This site on a Halobacteriales pyridoxamine 5'-phosphate oxidase N-terminal domain-containing protein poses a mixed chemical problem. It combines aromatic and aliphatic surface, a run of basic residues and several polar loops, so an antibody Fv has to cover the greasy parts without stranding charges or hydrogen-bonding groups away from water.

Target: MMGHYTTRADYTYASGGLLLNLSHWDGPAKASREFGPRPKFDAFVGERMASIPEDDRDLFEKKTFAHVATMLPNGMPHVTPVWIGYDADENRLLVNTERHRRKAKNVENDPRVGVSMTDPDDPYRALSVVGEVDEITTEGAREHIDELARRYTGDDYAPEIQSERVLLKIRPDRVF

Starting Fv: VH: EVTLKESGPALVKPTQTLTLTCTFSGFSPLIPGVGFGWIRQPPGKALEWLANINAVGIEFYNPSLKNRLTISKDTSKNQVVLTMTNMDPVDTATYYCARSFGGYFDVWGQGTMVTVSS VL: DIQMTQSPSSLSASVGDRVTITCLASEDVLGDLAWYQQKPGKAPKLLIYAADILQSGVPSRFSGSGSGTDYTLTISSLQPEDFATYYCQQYFVFPYTFGGGTKVEIK

In silico complex, binder last:
Amino acid sequence: MMGHYTTRADYTYASGGLLLNLSHWDGPAKASREFGPRPKFDAFVGERMASIPEDDRDLFEKKTFAHVATMLPNGMPHVTPVWIGYDADENRLLVNTERHRRKAKNVENDPRVGVSMTDPDDPYRALSVVGEVDEITTEGAREHIDELARRYTGDDYAPEIQSERVLLKIRPDRVF
Amino acid sequence: EVTLKESGPALVKPTQTLTLTCTFSGFSPLIPGVGFGWIRQPPGKALEWLANINAVGIEFYNPSLKNRLTISKDTSKNQVVLTMTNMDPVDTATYYCARSFGGYFDVWGQGTMVTVSS
Amino acid sequence: DIQMTQSPSSLSASVGDRVTITCLASEDVLGDLAWYQQKPGKAPKLLIYAADILQSGVPSRFSGSGSGTDYTLTISSLQPEDFATYYCQQYFVFPYTFGGGTKVEIK
């Protein structure tokens, strides 16, 4: 036993986060006093970094693989590797996929995502983002996948398109 | 044109290690969502999934065979390799290499028959 | 592991008949289901993915339907070239698993 003894399926693990300071939350379910406790459930819990740090922008210009986590309908995370883009003008991470793919279905149901990437030239240099997909669009999606394909493979996107290409635009709420 | 072709020995003795090579062409293996799988089919029986490797090299194995299988990919040679240790006559099957695209297998090689006997 | 149970295991039908093959998953696979056709001595060929999306080049007489744990492959008007064994496969979670197959014979 590699020293793992957490056996109470109950909430042992959920509790990993439970060690968090519950004092920052009103508790469940009640529309709460509203924000009246404005400070209490501060909307800026999202003390969010609004943009990707300048020093990390080169990750979006080279052959960086990102891993995007999306939520399955049963609440479990689903994580897959992706080619990653960034629109600096809109401050959005860009993921290109097809509408029938699991990540696209997941974000149509639950927009929360996590993204993690490491520098292909330095595996200890990483960038992580927590945020939400706030736009799913076909506009510009073909052009964008061709642009990504040129960056990563040197040529336009060659595979047969099996369903609509969609562009998932991810608003970064926190950057790590 | 997308193609995959399996190669390797047709006959293996019990306890030996089987090594199969899948040579592919017509697509980039670096495209996200594009991966490779190995599937086998004993004569007259159903298909059985063995292993997958994804675009970034992460390997997935059938847990019923996990101690016996290794999958690897050499993109410079356009090859995917399966190694299966401790072969037994029950492992006699046709072995297929296939392109995995989102978890389903959209292009298959022709398969190679492997017989395990003394 | 998600077990895939196909029925029937075999069937005989006449040219022109409507043929229905079912695939039952032991757990919800959320529509991550594929169908394959395999003719004797040949590799499997993808027919349907995502439960109901027809692979390019597959005749329109093939269709897939279903959700949750219950899935169906339908051949609307059986042709002589449809003599084959058909397999379903879930790709929702590892290990990927196949059904036991349905052999379709033309009378």
């Amino acid at each position: 036993m590699m020293g793992h003894y957490t056996t109470r399926a109950d909430y042992t693990y959920a509790s990993g986060g439970l060690l968090l300071n519950l004092s920052h939350w009103d508790g469940p379910a009640k529309a709460s006093r509203e924000f009246g406790p404005r400070p209490k459930f501060d909307a800026f819990v999202g003390e969010r970094m609004a943009s990707i740090p300048e020093d990390d922008r080169d990750l979006f210009e080279k052959k960086t693989f990102a891993h995007v986590a999306t939520m399955l309908p049963n609440g479990m995370p689903h994580v897959t590797p992706v080619w990653i883009g960034y629109d600096a003008d809109e401050n959005r991470l860009l993921v290109n996929t097809e509408r029938h793919r699991r990540k696209a279905k997941n974000v149509e149901n639950d927009p929360r995502v996590g993204v993690s990437m490491t520098d292909p030239d330095d595996p200890y240099r990483a960038l992580s983002v927590v945020g939400e997909v706030d736009e799913i669009t076909t506009e510009g999606a073909r052009e964008h996948i061709d642009e990504l394909a040129r960056r990563y493979t040197g040529d336009d996107y060659a595979p047969e398109i099996q369903s609509e290409r969609v562009l998932l635009k991810i608003r970064p709420d926190r950057v790590f | 044109e997308v193609t995959l072709k399996e190669s390797g020995p047709a006959l293996v003795k019990p306890t030996q290690t089987l090594t199969l090579t899948c040579t592919f062409s017509g697509f980039s293996p670096l495209i996200p969502g594009v991966g490779f799988g190995w599937i086998r089919q004993p004569p007259g029986k159903a298909l059985e999934w063995l292993a997958n490797i994804n675009a970034v090299g992460i390997e997935f194995y059938n847990p019923s065979l996990k101690n016996r299988l290794t999958i690897s990919k050499d993109t410079s040679k356009n090859q995917v390799v399966l190694t299966m240790t401790n072969m037994d006559p029950v492992d006699t099957a046709t072995y297929y290499c296939a392109r995995s695209f989102g978890g389903y297998f959209d292009v298959w090689g022709q398969g190679t028959m492997v017989t395990v006997s003394s | 592991d998600i077990q895939m149970t196909q029925s029937p295991s075999s069937l005989s039908a006449s040219v022109g008949d409507r043929v229905t093959i079912t695939c039952l998953a032991s757990e919800d696979v959320l529509g991550d289901l594929a169908w394959y056709q395999q003719k004797p001595g040949k590799a499997p060929k993808l027919l349907i993915y995502a439960a109901d999306i027809l692979q390019s080049g597959v005749p329109s007489r093939f269709s897939g339907s279903g959700s949750g744990t219950d899935y169906t492959l339908t051949i609307s008007s059986l042709q002589p070239e449809d003599f084959a064994t058909y397999y379903c496969q879930q790709y929702f979670v590892f290990p990927y698993t196949f059904g036991g197959g349905t052999k379709v014979e033309i009378k």

All complexes here are modeled, so both structures and binding outcomes are predictions, not measurements. HC and LC mark the binder's heavy and light chains, each numbered sequentially.

## Step 1: LC G31H and A50W

LC Gly31 grazes target Lys105, and LC Ala50 grazes both Lys105 and His100. Predicted affinity with these substitutions is severely compromised. No reliable pose emerges, so crowding by the larger side chains is only a guess.

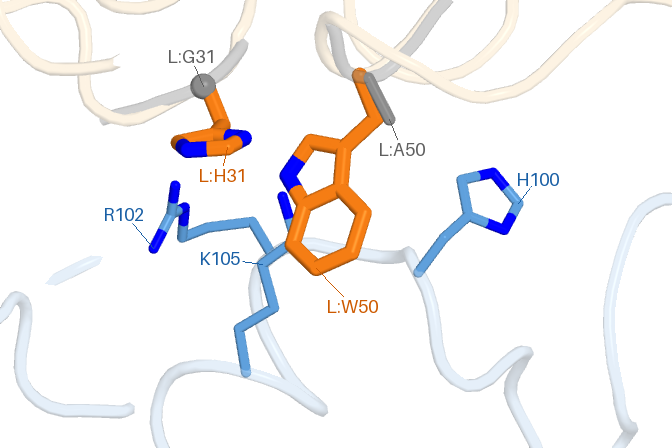
LC A50W and G31H overlaid on the earlier pose, with old side chains gray, new ones orange, and target His100, Arg102 and Lys105 blue. These views use one predicted model apiece and draw its polar contacts as dashes; a bond that most other predictions lack is treated as absent in the text.

## Step 2: HC L30W and Y104L

HC Leu30 makes a backbone hydrogen bond to target Trp83, while HC Tyr104 hydrogen-bonds to target His100 and Gln162. There is reason to expect much weaker binding from this pair. The variant cannot be placed confidently. Leucine lacks tyrosine's hydroxyl, but either substitution could be responsible.

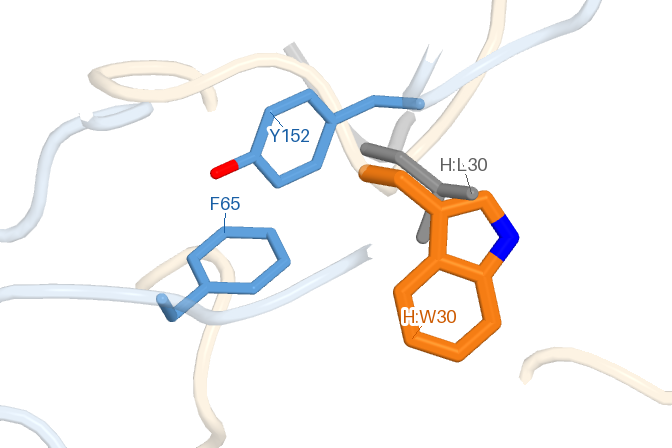
HC L30W with target Phe65 and Tyr152.

## Step 3: HC P32W and LC Y49H

HC Pro32 rests against target Val82 and Trp83. LC Tyr49, a framework residue, lies against target His100 and Gln162 and hydrogen-bonds to the latter's backbone. In predicted binding, the pair falls far behind the current lead. Its geometry is uncertain, though tryptophan may overfill the proline's space and histidine may lack tyrosine's reach.

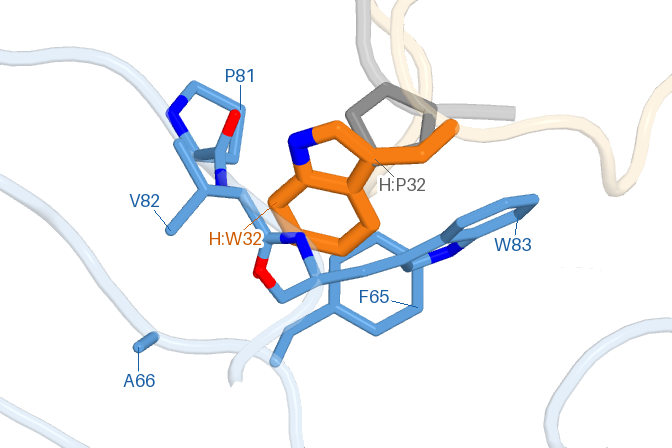
HC P32W overlaid on the earlier pose, with target Phe65, Pro81, Val82 and Trp83.

## Step 4: LC Y49T

LC Tyr49, the partner of target His100 and Gln162, now changes alone. Modeled affinity is compromised. Threonine only brushes His100, and the binder shifts, losing the HC Tyr104 bond to Gln162 and LC Ile53's contact with His100. The long aromatic side chain seems to brace its neighbors too.

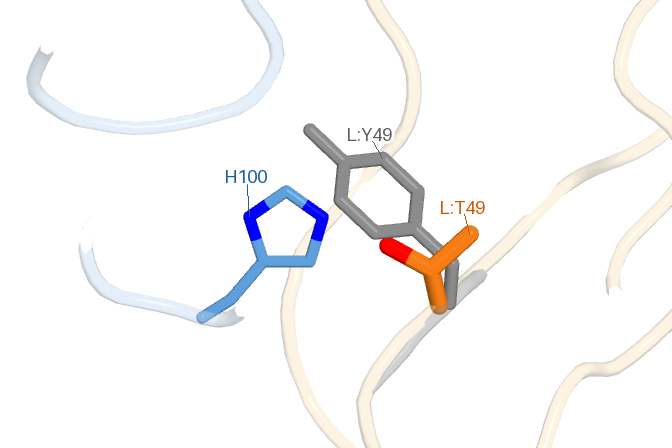
LC Y49T with target His100, the old binder overlaid on the new pose.

## Step 5: LC S56D

LC Ser56 in CDR-L2 hydrogen-bonds to target Glu160. Aspartate here is expected to make binding weaker. There is no dependable pose, but repulsion between neighboring carboxylates is a plausible cause.

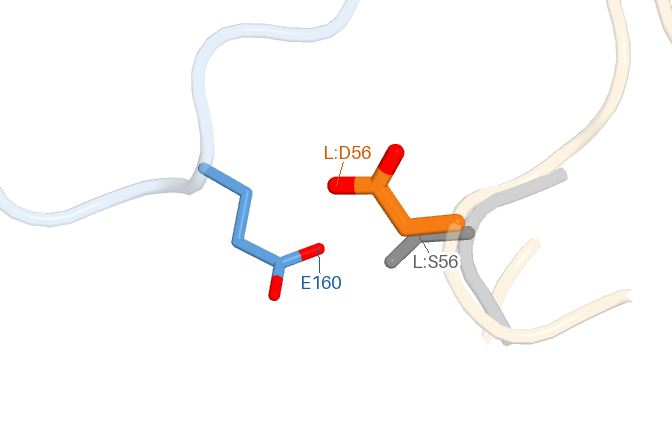
LC S56D with target Glu160.

## Step 6: HC L30R

This substitution replaces HC Leu30, whose backbone bonds to target Trp83. In computed binding, it is a large setback from the current lead. The binder finds no convincing placement. Since arginine offers the same backbone, side-chain length or charge is probably the trouble.

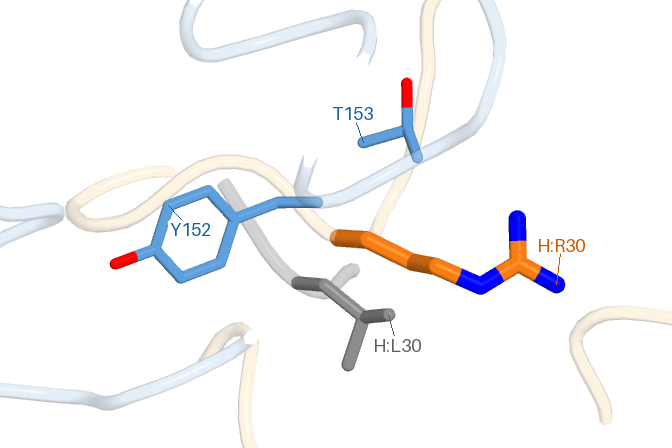
HC L30R with target Tyr152 and Thr153.

## Step 7: HC G33D

HC Gly33 in CDR-H1 makes only glancing contact with target Arg101. Predicted affinity is improved, and G33D is carried forward. Aspartate settles against Arg101 and forms salt bridges with it and target Lys103, the likely source of the gain. As the pose adjusts, HC Phe101 gains a backbone bond to Arg101 and LC Gln55 bonds to target Gln162, while HC Tyr104 loses its bond to target His100.

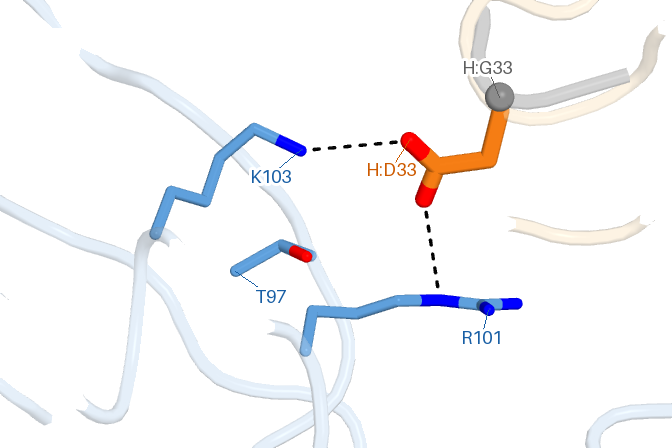
HC G33D with target Thr97, Arg101 and Lys103.

## Step 8: HC Y104W

In the current lead, HC Tyr104 leans on target His100. The models give reason to expect weaker binding with tryptophan. The new ring lies against target Arg101 instead, and the shifted binder loses HC Phe101's backbone bond to that arginine. The extra bulk may unseat CDR-H3.

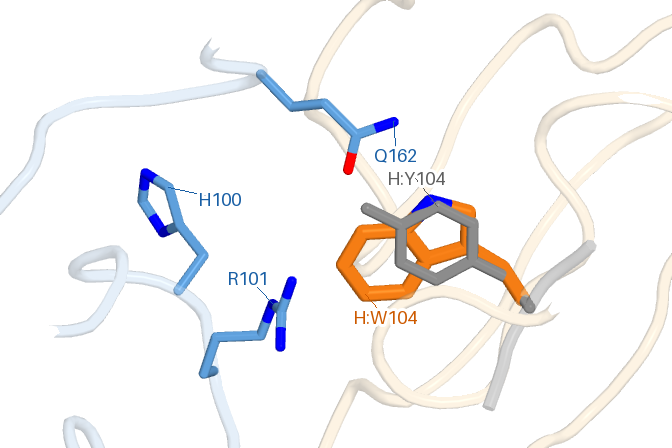
HC Y104W with target His100, Arg101 and Gln162.

## Step 9: LC F92L

LC Phe92 in CDR-L3 now just skims target Leu72. For predicted binding, leucine is an improvement over the current lead and is kept. It touches target Leu72 and Arg102 only lightly, but the pose moves and LC Asp32 gains a salt bridge to target Lys105. A smaller side chain may let the light chain seat better.

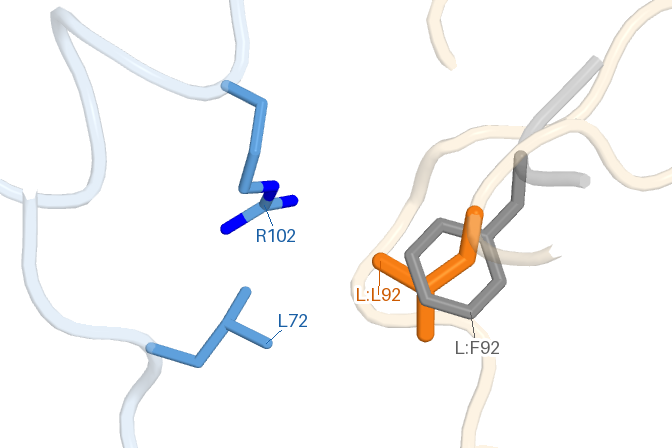
LC F92L with target Leu72 and Arg102.

## Step 10: HC F101N and LC I53L

HC Phe101 meets target Arg101 through packing and a backbone bond, and LC Ile53 contacts target His100. Computed affinity is improved, so both substitutions stay. HC Asn101 hydrogen-bonds to target Arg101 and Gln162, LC Leu53 keeps the His100 contact, and HC Tyr104 regains its His100 bond, although the LC Asp32 bridge to Lys105 goes. The richer hydrogen bonding may explain the gain, but neither substitution is tested alone.

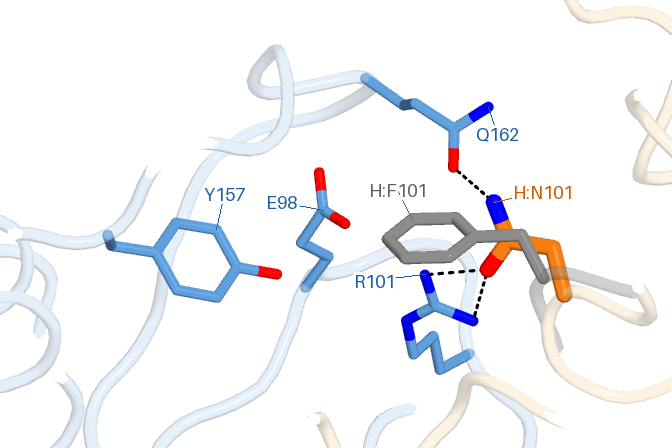
HC F101N with target Glu98, Arg101, Tyr157 and Gln162.

## Step 11: LC L30D

LC Leu30 in CDR-L1 sits against target Pro73 and Arg102, with a backbone bond to the arginine. Binding is expected to be neither stronger nor weaker, and leucine stays. Aspartate adds a salt bridge to Arg102 and a backbone bond to target Lys105 but gives up Pro73. Lost packing and the cost of desolvating a charge may cancel the benefit.

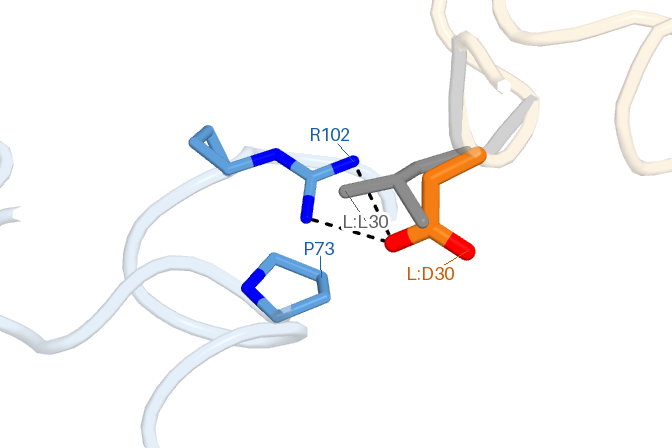
LC L30D with target Pro73 and Arg102, the old binder overlaid on the new pose.

## Step 12: HC D33G and Y104P

HC Asp33 pairs with target Arg101 and Lys103, and HC Tyr104 bonds to target His100 and Gln162. In modeled binding, this is a move backward from the current lead. Glycine scarcely reaches Arg101, proline makes no lasting contact, and HC Asn101 loses its Gln162 bond. Stripping out these polar interactions probably accounts for the decline.

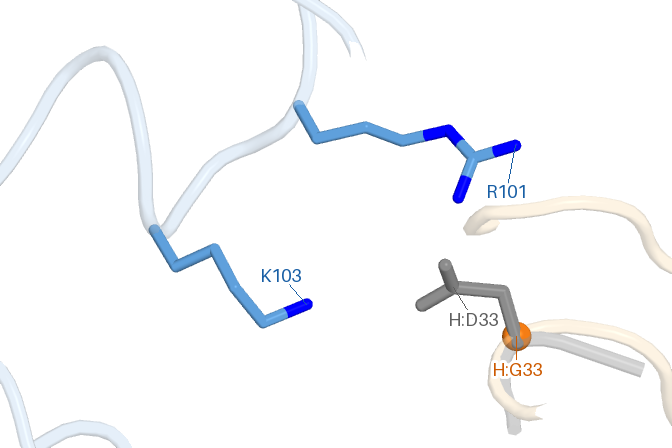
HC D33G with target Arg101 and Lys103.

## Step 13: HC D33K and LC D32Q

Both aspartates form salt bridges, HC Asp33 with target Arg101 and Lys103, and LC Asp32 with target Arg102. Predicted affinity is heavily compromised. No trustworthy pose results, but removing two negative charges and adding a positive one would plausibly disfavor this basic patch.

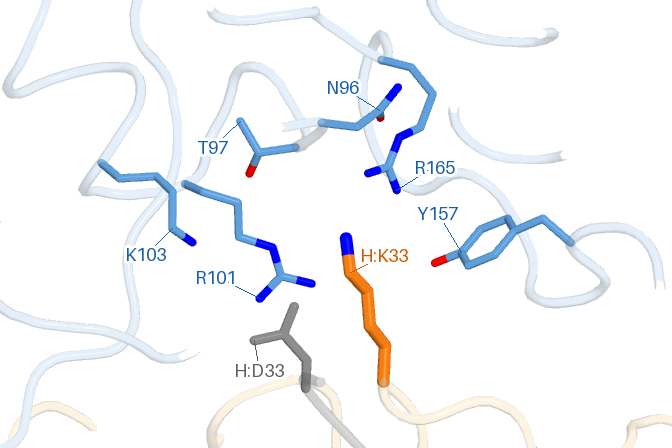
HC D33K with target Arg101, Lys103, Tyr157 and Arg165.

## Step 14: HC V34L and G57N

Neither HC Val34 in CDR-H1 nor HC Gly57 in CDR-H2 touches the target consistently. There is reason to expect stronger binding, and both substitutions join the current lead. HC Leu34 just reaches target Pro159, while HC Asn57 has no stable partner. Nearby, HC Leu30 trades target Thr153 for Phe65, and HC Ser28 picks up Thr153. The direct contacts explain little, so the effect may come through loop shape.

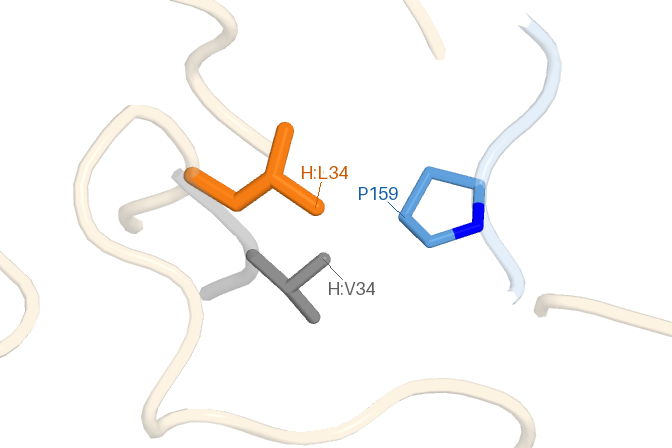
HC V34L with target Pro159.

## Step 15: HC S28Q and LC A50Y

HC Ser28 contacts target Thr153, and LC Ala50 tucks against target His100. In predicted binding, the pair loses ground to the current lead. Both contacts survive and tyrosine also reaches target Arg101, but HC Tyr104 loses its bond to His100 and LC Tyr49 its bond to the Gln162 backbone. The added ring may disturb that network, though glutamine could contribute.

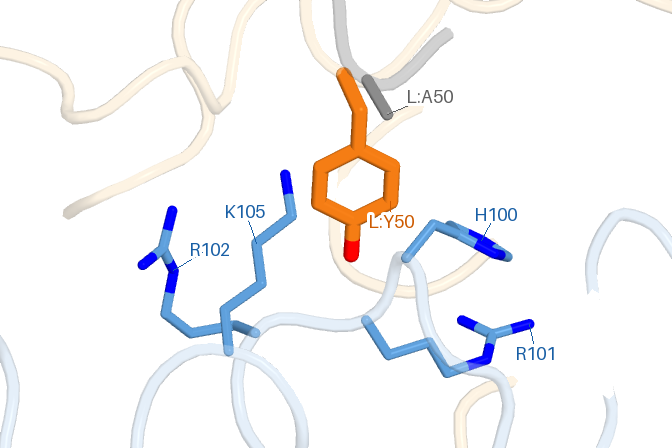
LC A50Y with target His100, Arg101, Arg102 and Lys105.

## Step 16: LC D32N and L92W

LC Asp32 bridges to target Arg102, and LC Leu92 shares a backbone-to-backbone hydrogen bond with target Ala14. Modeled affinity is sharply compromised. Asparagine hardly meets Arg102, while tryptophan presses on target Leu72, His78 and Arg102. The pose shifts, and LC Leu30 loses its packing against target Pro73 and Arg102. Lost charge and added bulk are both plausible causes.

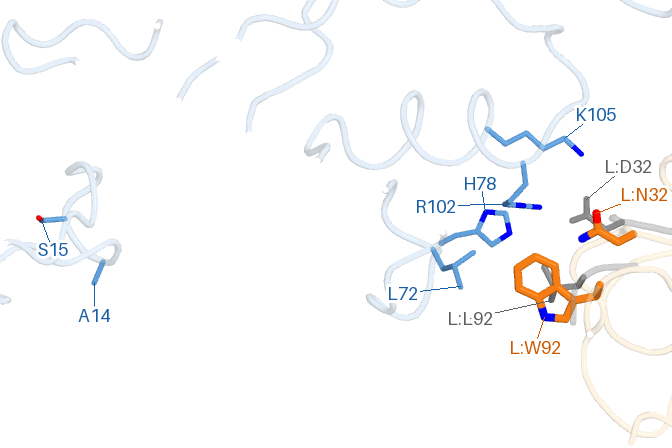
LC L92W and D32N with target Ala14, Leu72, His78 and Arg102.

## The overall best design

The lead from step 14 is predicted to bind far better than the start. It carries HC G33D, V34L, G57N and F101N, plus LC I53L and F92L.

Final Fv: VH: EVTLKESGPALVKPTQTLTLTCTFSGFSPLIPDLGFGWIRQPPGKALEWLANINAVNIEFYNPSLKNRLTISKDTSKNQVVLTMTNMDPVDTATYYCARSNGGYFDVWGQGTMVTVSS VL: DIQMTQSPSSLSASVGDRVTITCLASEDVLGDLAWYQQKPGKAPKLLIYAADLLQSGVPSRFSGSGSGTDYTLTISSLQPEDFATYYCQQYLVFPYTFGGGTKVEIK

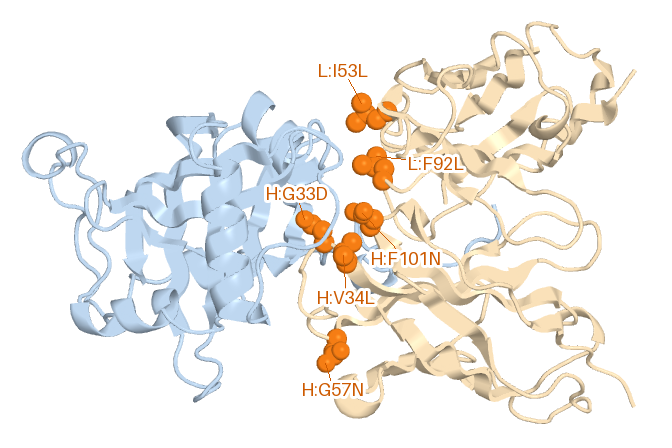
The whole final complex, with the target pale blue, the binder pale orange and side chains that differ from the start as orange spheres.

## What this target wants

The predictions favor aspartates facing the target's basic stretch, with HC Asp33 at Arg101 and Lys103, and LC Asp32 at Arg102. Another acid at LC position 30 brings no net gain. Around target His100 and Gln162, they favor tyrosines that both pack and hydrogen-bond, LC Tyr49 and HC Tyr104, accompanied by the small polar HC Asn101.

The target's hydrophobic patch of Phe65, Pro81, Val82 and Trp83 is covered by moderately sized nonpolar residues: HC Leu30, Ile31, Pro32 and Val56. CDR-L3 lines the target loop from Thr12 to Ser15, with leucine preferred to phenylalanine at LC position 92.

The models argue against arginine at HC position 30, tryptophan at HC position 104, a short side chain at LC position 49 and an acid opposite target Glu160. Lysine at HC position 33 and large rings at HC positions 30 and 32 or LC positions 31 and 50 also look unfavorable, though that evidence comes only from paired substitutions.